Scientist: A cysteine sits amid the hydrophobic residues of a strand in our target, a bacterial alpha-galactosidase, or possibly one domain of it.

The target sequence is: MPIKVAVIGAGSIGFTRRLMRDILTVSELADTIFAFTDISQQNLDMVTQLCRRDIEHNQLPATIEATLDRTRALADADYILCTIRQGGWMPFRWISTYL

The starting minibinder, 79 residues long, is: ESAFLEALKISKAPLIILYDEGLYLVINVEPPKKKNKKYKATFYIYKENKKGPFKKIVEEFDSLEEIDKKAFELLEKYN

How do they meet?

Colleague: The binder's first strand pairs with the target strand around that cysteine, C82, while its first helix lies against target R70, T71 and L74. These structures and all effects on binding come from prediction, not laboratory measurement. Each mutant is compared with its parent, the best design so far.

Scientist: Take E to D at position 6, in the first helix, with L to F at position 18, in the first strand.

Colleague: This mutant outperforms the start in silico and becomes the parent. The shorter D6 keeps the salt bridge to target R70. Where the leucine rests on target C82, F18 reaches F15, L19, L81 and T83. The pose shifts, and F18 makes the backbone hydrogen bonds to target C82 and I84 originally made by binder Y19. The ring plausibly suits this hydrophobic patch, but neither substitution is tested alone.

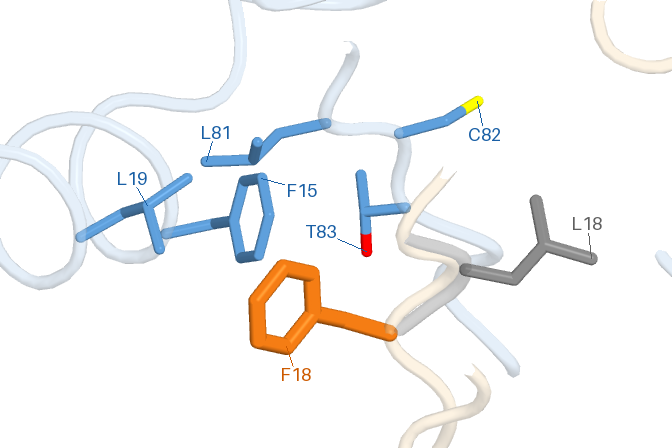
L to F at position 18 beside target F15, L19, L81, C82 and T83, with the old side chain gray, the new one orange and target residues blue. The close-ups each come from a single predicted structure, whose polar contacts are dashed; the discussion ignores those that don't recur across predictions.

Scientist: What about F to Y at position 72, in the second helix?

Colleague: Predicted binding is reduced. The phenylalanine lies against target I84, which the tyrosine only grazes. The binder also moves, and its F18 loses target L19, so the added hydroxyl may be hard to accommodate.

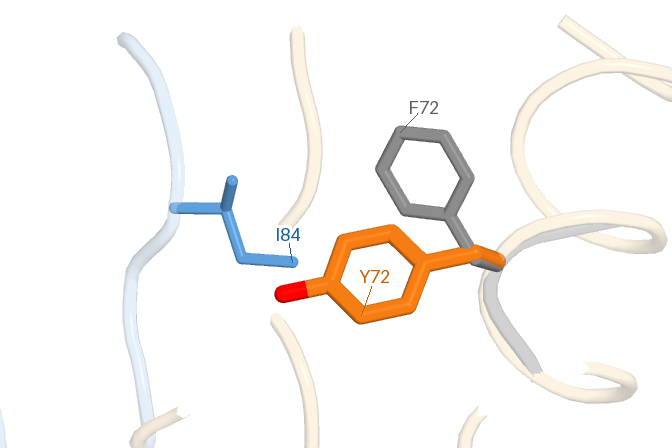
F to Y at position 72, beside target I84.

Scientist: And E to D at position 1?

Colleague: Predicted binding is essentially unchanged, so the parent stays. Neither acid makes lasting contact from the tip of the chain, and new contacts from binder F18 and E48 to target W89 bring no evident benefit.

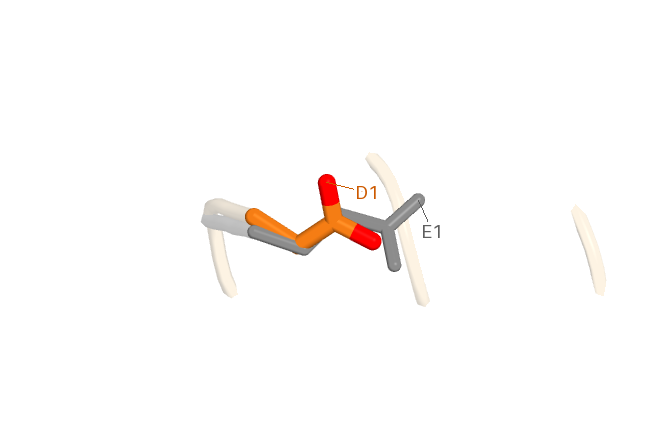
E to D at position 1, with no target residue near enough to draw.

Scientist: How does F to L at position 72 fare?

Colleague: It is computed to be about neutral and is not kept. Leucine, like tyrosine, hardly reaches target I84, so that weakened contact alone is unlikely to explain the tyrosine's penalty.

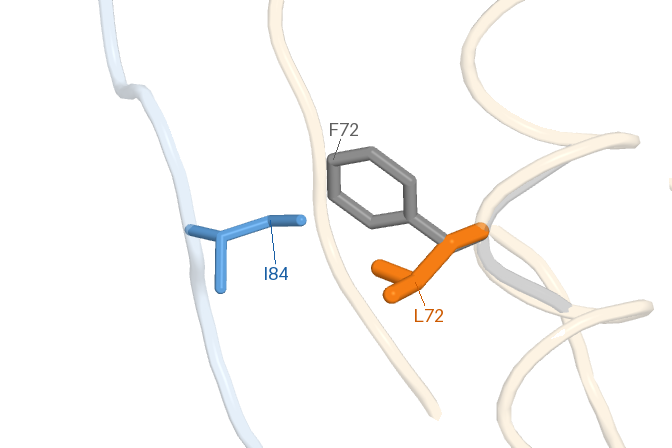
F to L at position 72, beside target I84.

Scientist: Consider L to G at position 15, in the first strand, with D to G at position 68, in the second helix.

Colleague: The pair underperforms in silico. L15's packing against target I80 gives way to a backbone hydrogen bond, and binder I17 pairs with target I80 and C82, as in the starting design. Position 68 has no stable contact either way. Glycine's flexibility could loosen the strand or the helix, so either substitution may be responsible.

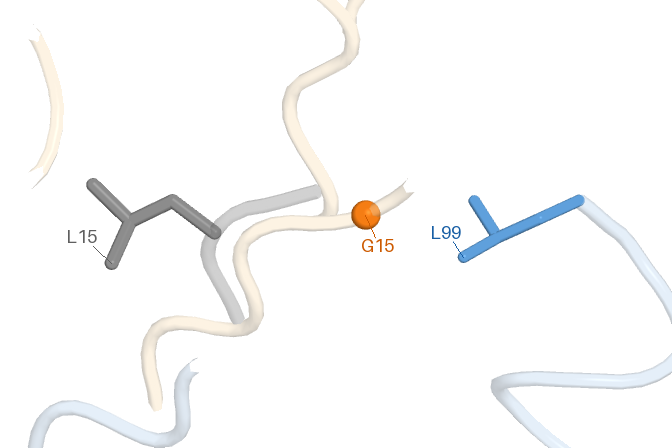
L to G at position 15, with target L99.

Scientist: What does Y to I at position 24, in the second strand, do?

Colleague: Predicted binding is greatly improved, making this the new parent. The tyrosine has no consistent partner in the old parent, whereas I24 settles against target W94. Binder I16, F18 and Y46 gain that tryptophan too. A smaller, branched side chain well suited to strands may let a hydrophobic cluster close around the indole ring.

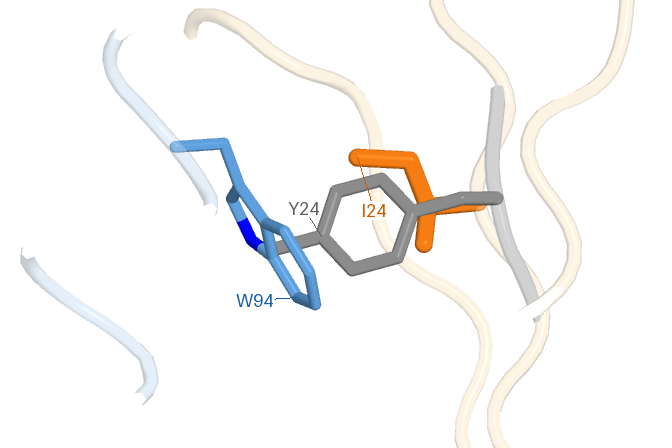
Y to I at position 24, beside target W94.

Scientist: And D to Y at position 20, at the end of the first strand?

Colleague: That is computed to be strongly unfavorable. The aspartate only skims target residues I84 through G87. The tyrosine leans on target R85, but the pose changes and binder I16 and F18 both lose target W94. The extra bulk seems to buy one contact at the cluster's expense.

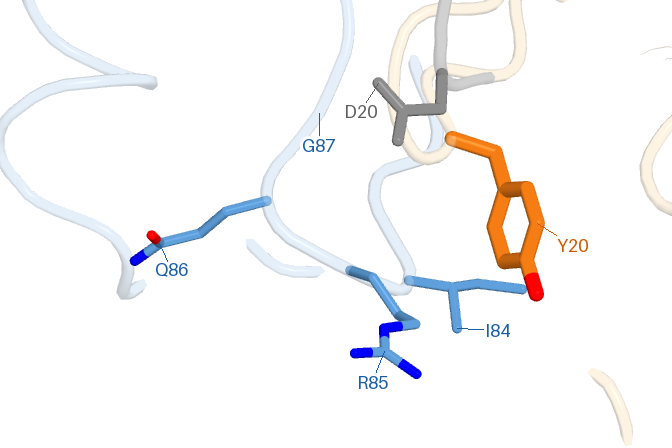
D to Y at position 20, with target I84, R85, Q86 and G87.

Scientist: In the adjoining loop, what about E to V at position 21?

Colleague: The mutant underperforms its parent in silico. The glutamate just brushes target W89, and the valine has no persistent contact. So small a difference doesn't explain the result.

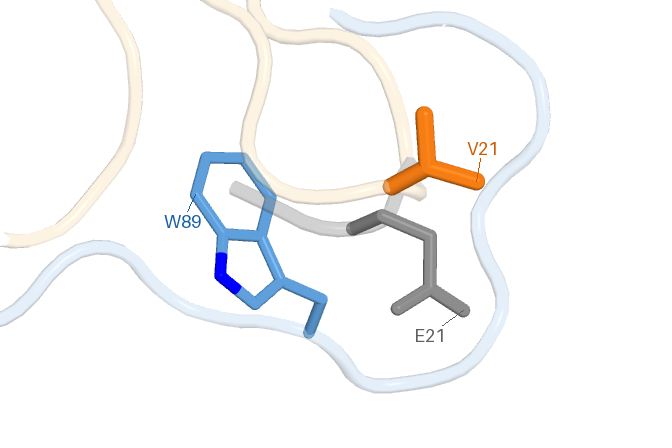
E to V at position 21, with target W89.

Scientist: Take A to S at position 13, in the loop before the first strand.

Colleague: Predicted binding is sharply reduced. The alanine nestles against target D78 and I80. Serine hydrogen bonds to the backbone of target A77 and D78 but gives up I80, while binder I16 loses target W94 and Y98. A small nonpolar group apparently seats this loop better than a hydroxyl does.

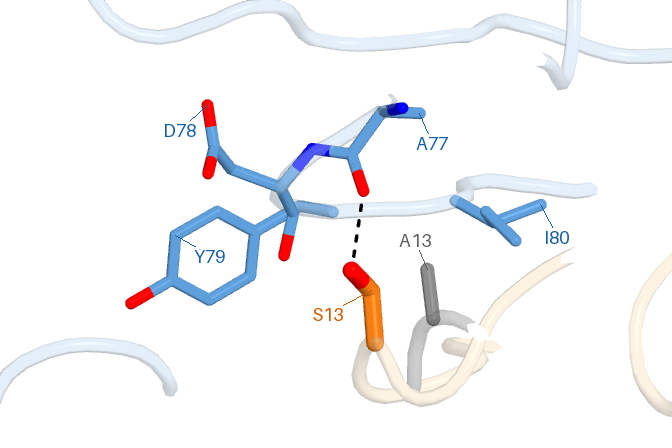
A to S at position 13, with target A77, D78, Y79 and I80.

Scientist: How about Y to E at position 19 with V to S at position 26, in the first and second strands?

Colleague: Together they are computed to be highly unfavorable. Y19 rests on target I84 and V26 on target Y98, whereas E19 scarcely meets I84 or R85 and S26 holds no contact. Binder I16 and F18 also lose target W94. Both substitutions remove nonpolar surface, a likely cost, though their shares can't be separated.

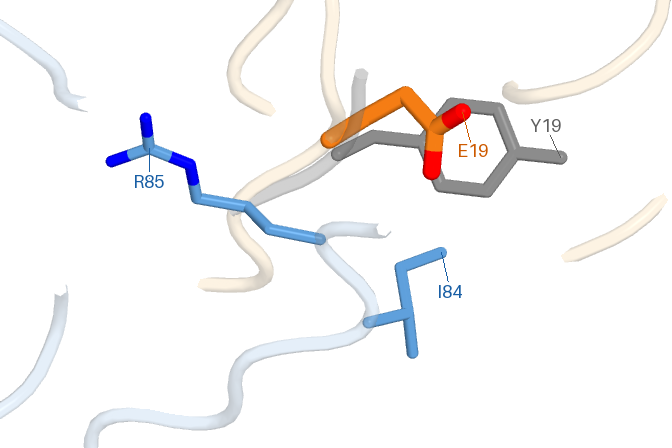
Y to E at position 19, with target I84 and R85.

Scientist: And I to E at position 16, in the first strand, with N to T at position 49, in a loop?

Colleague: This mutant underperforms by a wide margin in silico, and the binder cannot be placed reliably. In the parent, I16 sits among target Y79, L81, W94 and Y98, its backbone bonded to I80 and C82, while binder N49 has no regular partner. Burying a charge at position 16 is the likelier problem, though that is an inference from a double mutant.

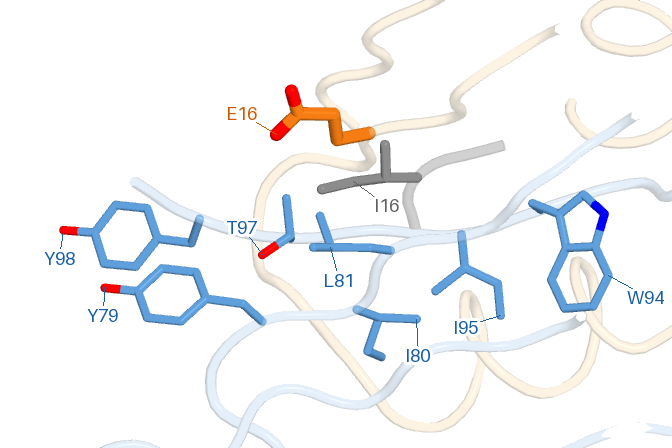
I to E at position 16, with target residues including Y79, L81, W94 and Y98.

Scientist: What happens with F to M at position 4, in the first helix?

Colleague: It is computed to be favorable and is carried forward. The phenylalanine contacts target C82 and I84, while methionine only grazes I84, and binder I10 gains target R70. A flexible side chain may let the helix settle, but the contacts offer no clear explanation.

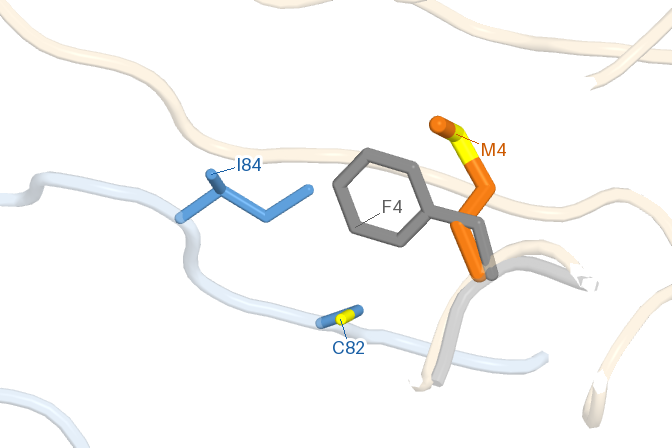
F to M at position 4, with target C82 and I84.

Scientist: And L to M at position 15?

Colleague: Predicted binding is much reduced. In place of leucine's packing on target I80, methionine lies against Y79 and forms backbone bonds with D78 and I80. Binder P14 loses its backbone bond to target I80, and binder I17 gains one. The glycine mutant slips similarly, suggesting that leucine helps hold the strands in register.

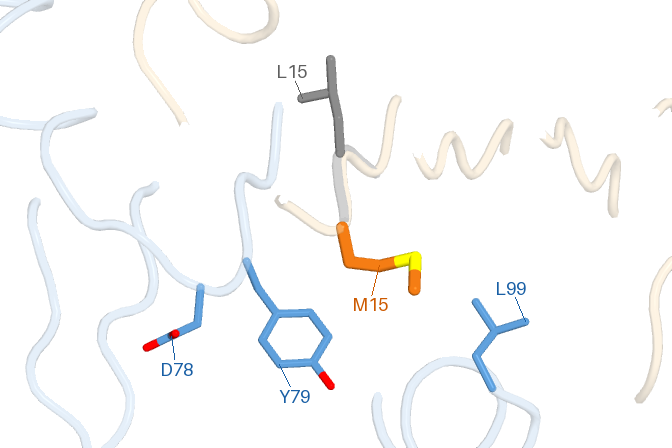
L to M at position 15, with target D78, Y79 and L99.

Scientist: What does F to Y at position 18 give?

Colleague: It underperforms in silico. In this parent, F18 is surrounded by target F15, L19, L81, P91, W94 and I95. In a shifted pose, tyrosine keeps the backbone bonds and adds target T83, but loses L19, P91, W94 and I95. Its hydroxyl probably fits poorly in so nonpolar a pocket.

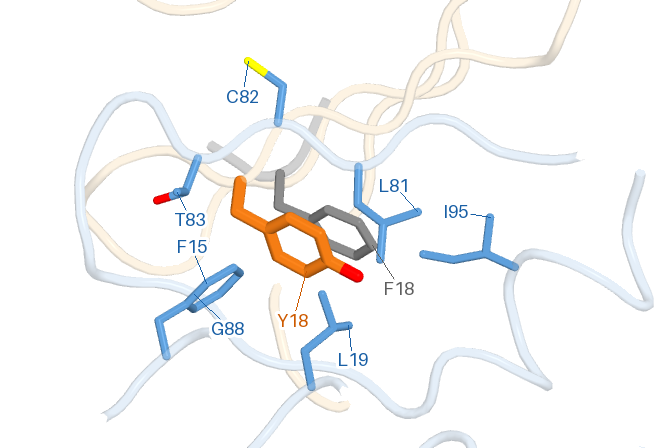
F to Y at position 18, with target residues including F15, L19, L81, T83 and I95.

Scientist: Consider F to I at position 18 with G to Y at position 22, in the loop after that strand.

Colleague: The combination is computed to be unfavorable. I18 retains the backbone bonds and target F15 and L19, but trades the ring's other partners for M90 and F92. Position 22 goes from brushing target W89 to brushing W94. Isoleucine may fill the pocket less well, although losing a loop glycine could also matter.

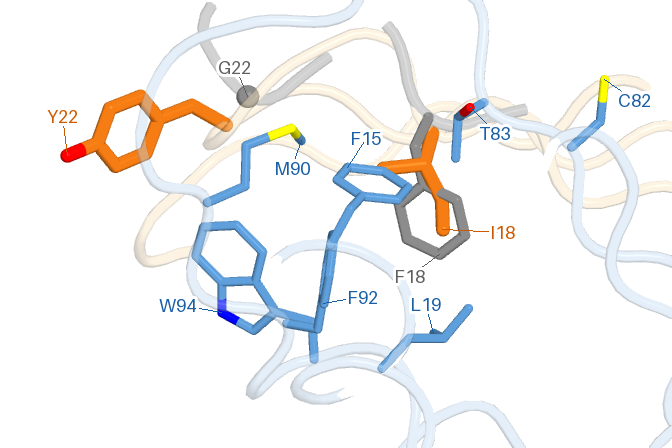
F to I at position 18 and G to Y at position 22, with target residues including F15, L19, M90, F92 and W94.

Scientist: How about I to K at position 10, in the first helix, with E to Q at position 48, in a loop?

Colleague: Predicted binding is greatly reduced. The isoleucine lies across target R70, T71 and L74; lysine hydrogen bonds to T71 but loses R70, perhaps through charge repulsion. Q48 keeps the glutamate's contact with target W89, adding a bond to its backbone and contact with G88. Yet the binder moves, and its I16 loses target W94 and Y98. Neither substitution can be blamed alone.

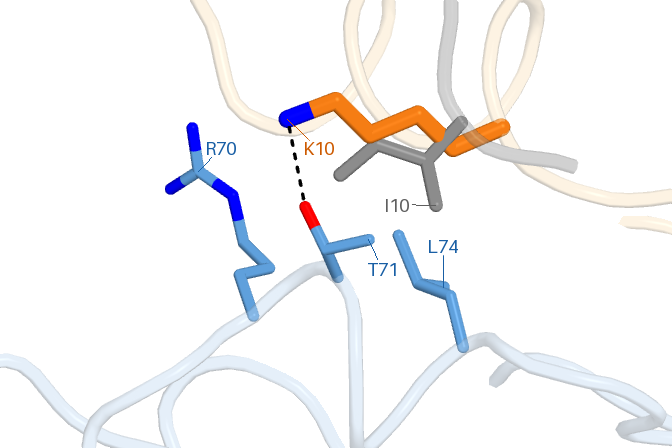
I to K at position 10, with target R70, T71 and L74.

Scientist: Which design comes out best overall?

Colleague: The one carrying F to M at position 4, E to D at position 6, L to F at position 18 and Y to I at position 24. It far outperforms the start in silico, with a confidently predicted interface.

Its sequence is: ESAMLDALKISKAPLIIFYDEGLILVINVEPPKKKNKKYKATFYIYKENKKGPFKKIVEEFDSLEEIDKKAFELLEKYN

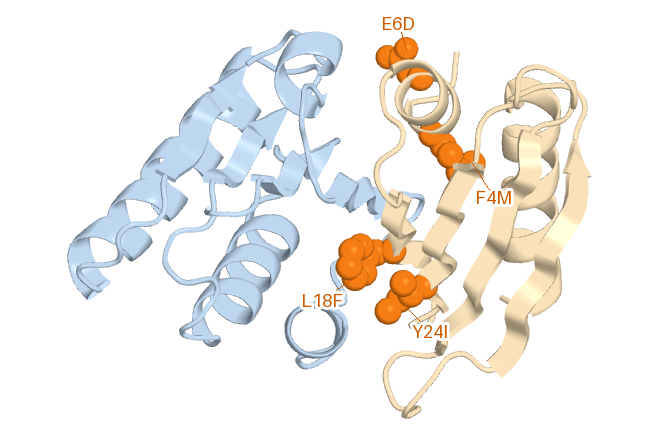
The final complex, with the target pale blue, the binder pale orange and side chains that differ from the start as orange spheres.

Scientist: So what does this target want from a binder?

Colleague: The predictions favor a strand paired with target I80, C82 and I84, with leucine at position 15, a hydrophobic I16 and a nonpolar ring at position 18. Binder I16, F18, I24, V26 and Y46 gather around target W94, with isoleucine preferred over tyrosine at position 24. They also favor methionine over phenylalanine at position 4, an acid at 6 facing target R70, a hydrophobic residue at 10, a small nonpolar one at 13, and phenylalanine or leucine at 72. They disfavor added charges or hydroxyls at the nonpolar contacts, tyrosine at 20, valine at 21, and new contacts won at the cost of the strand register or the cluster around target W94.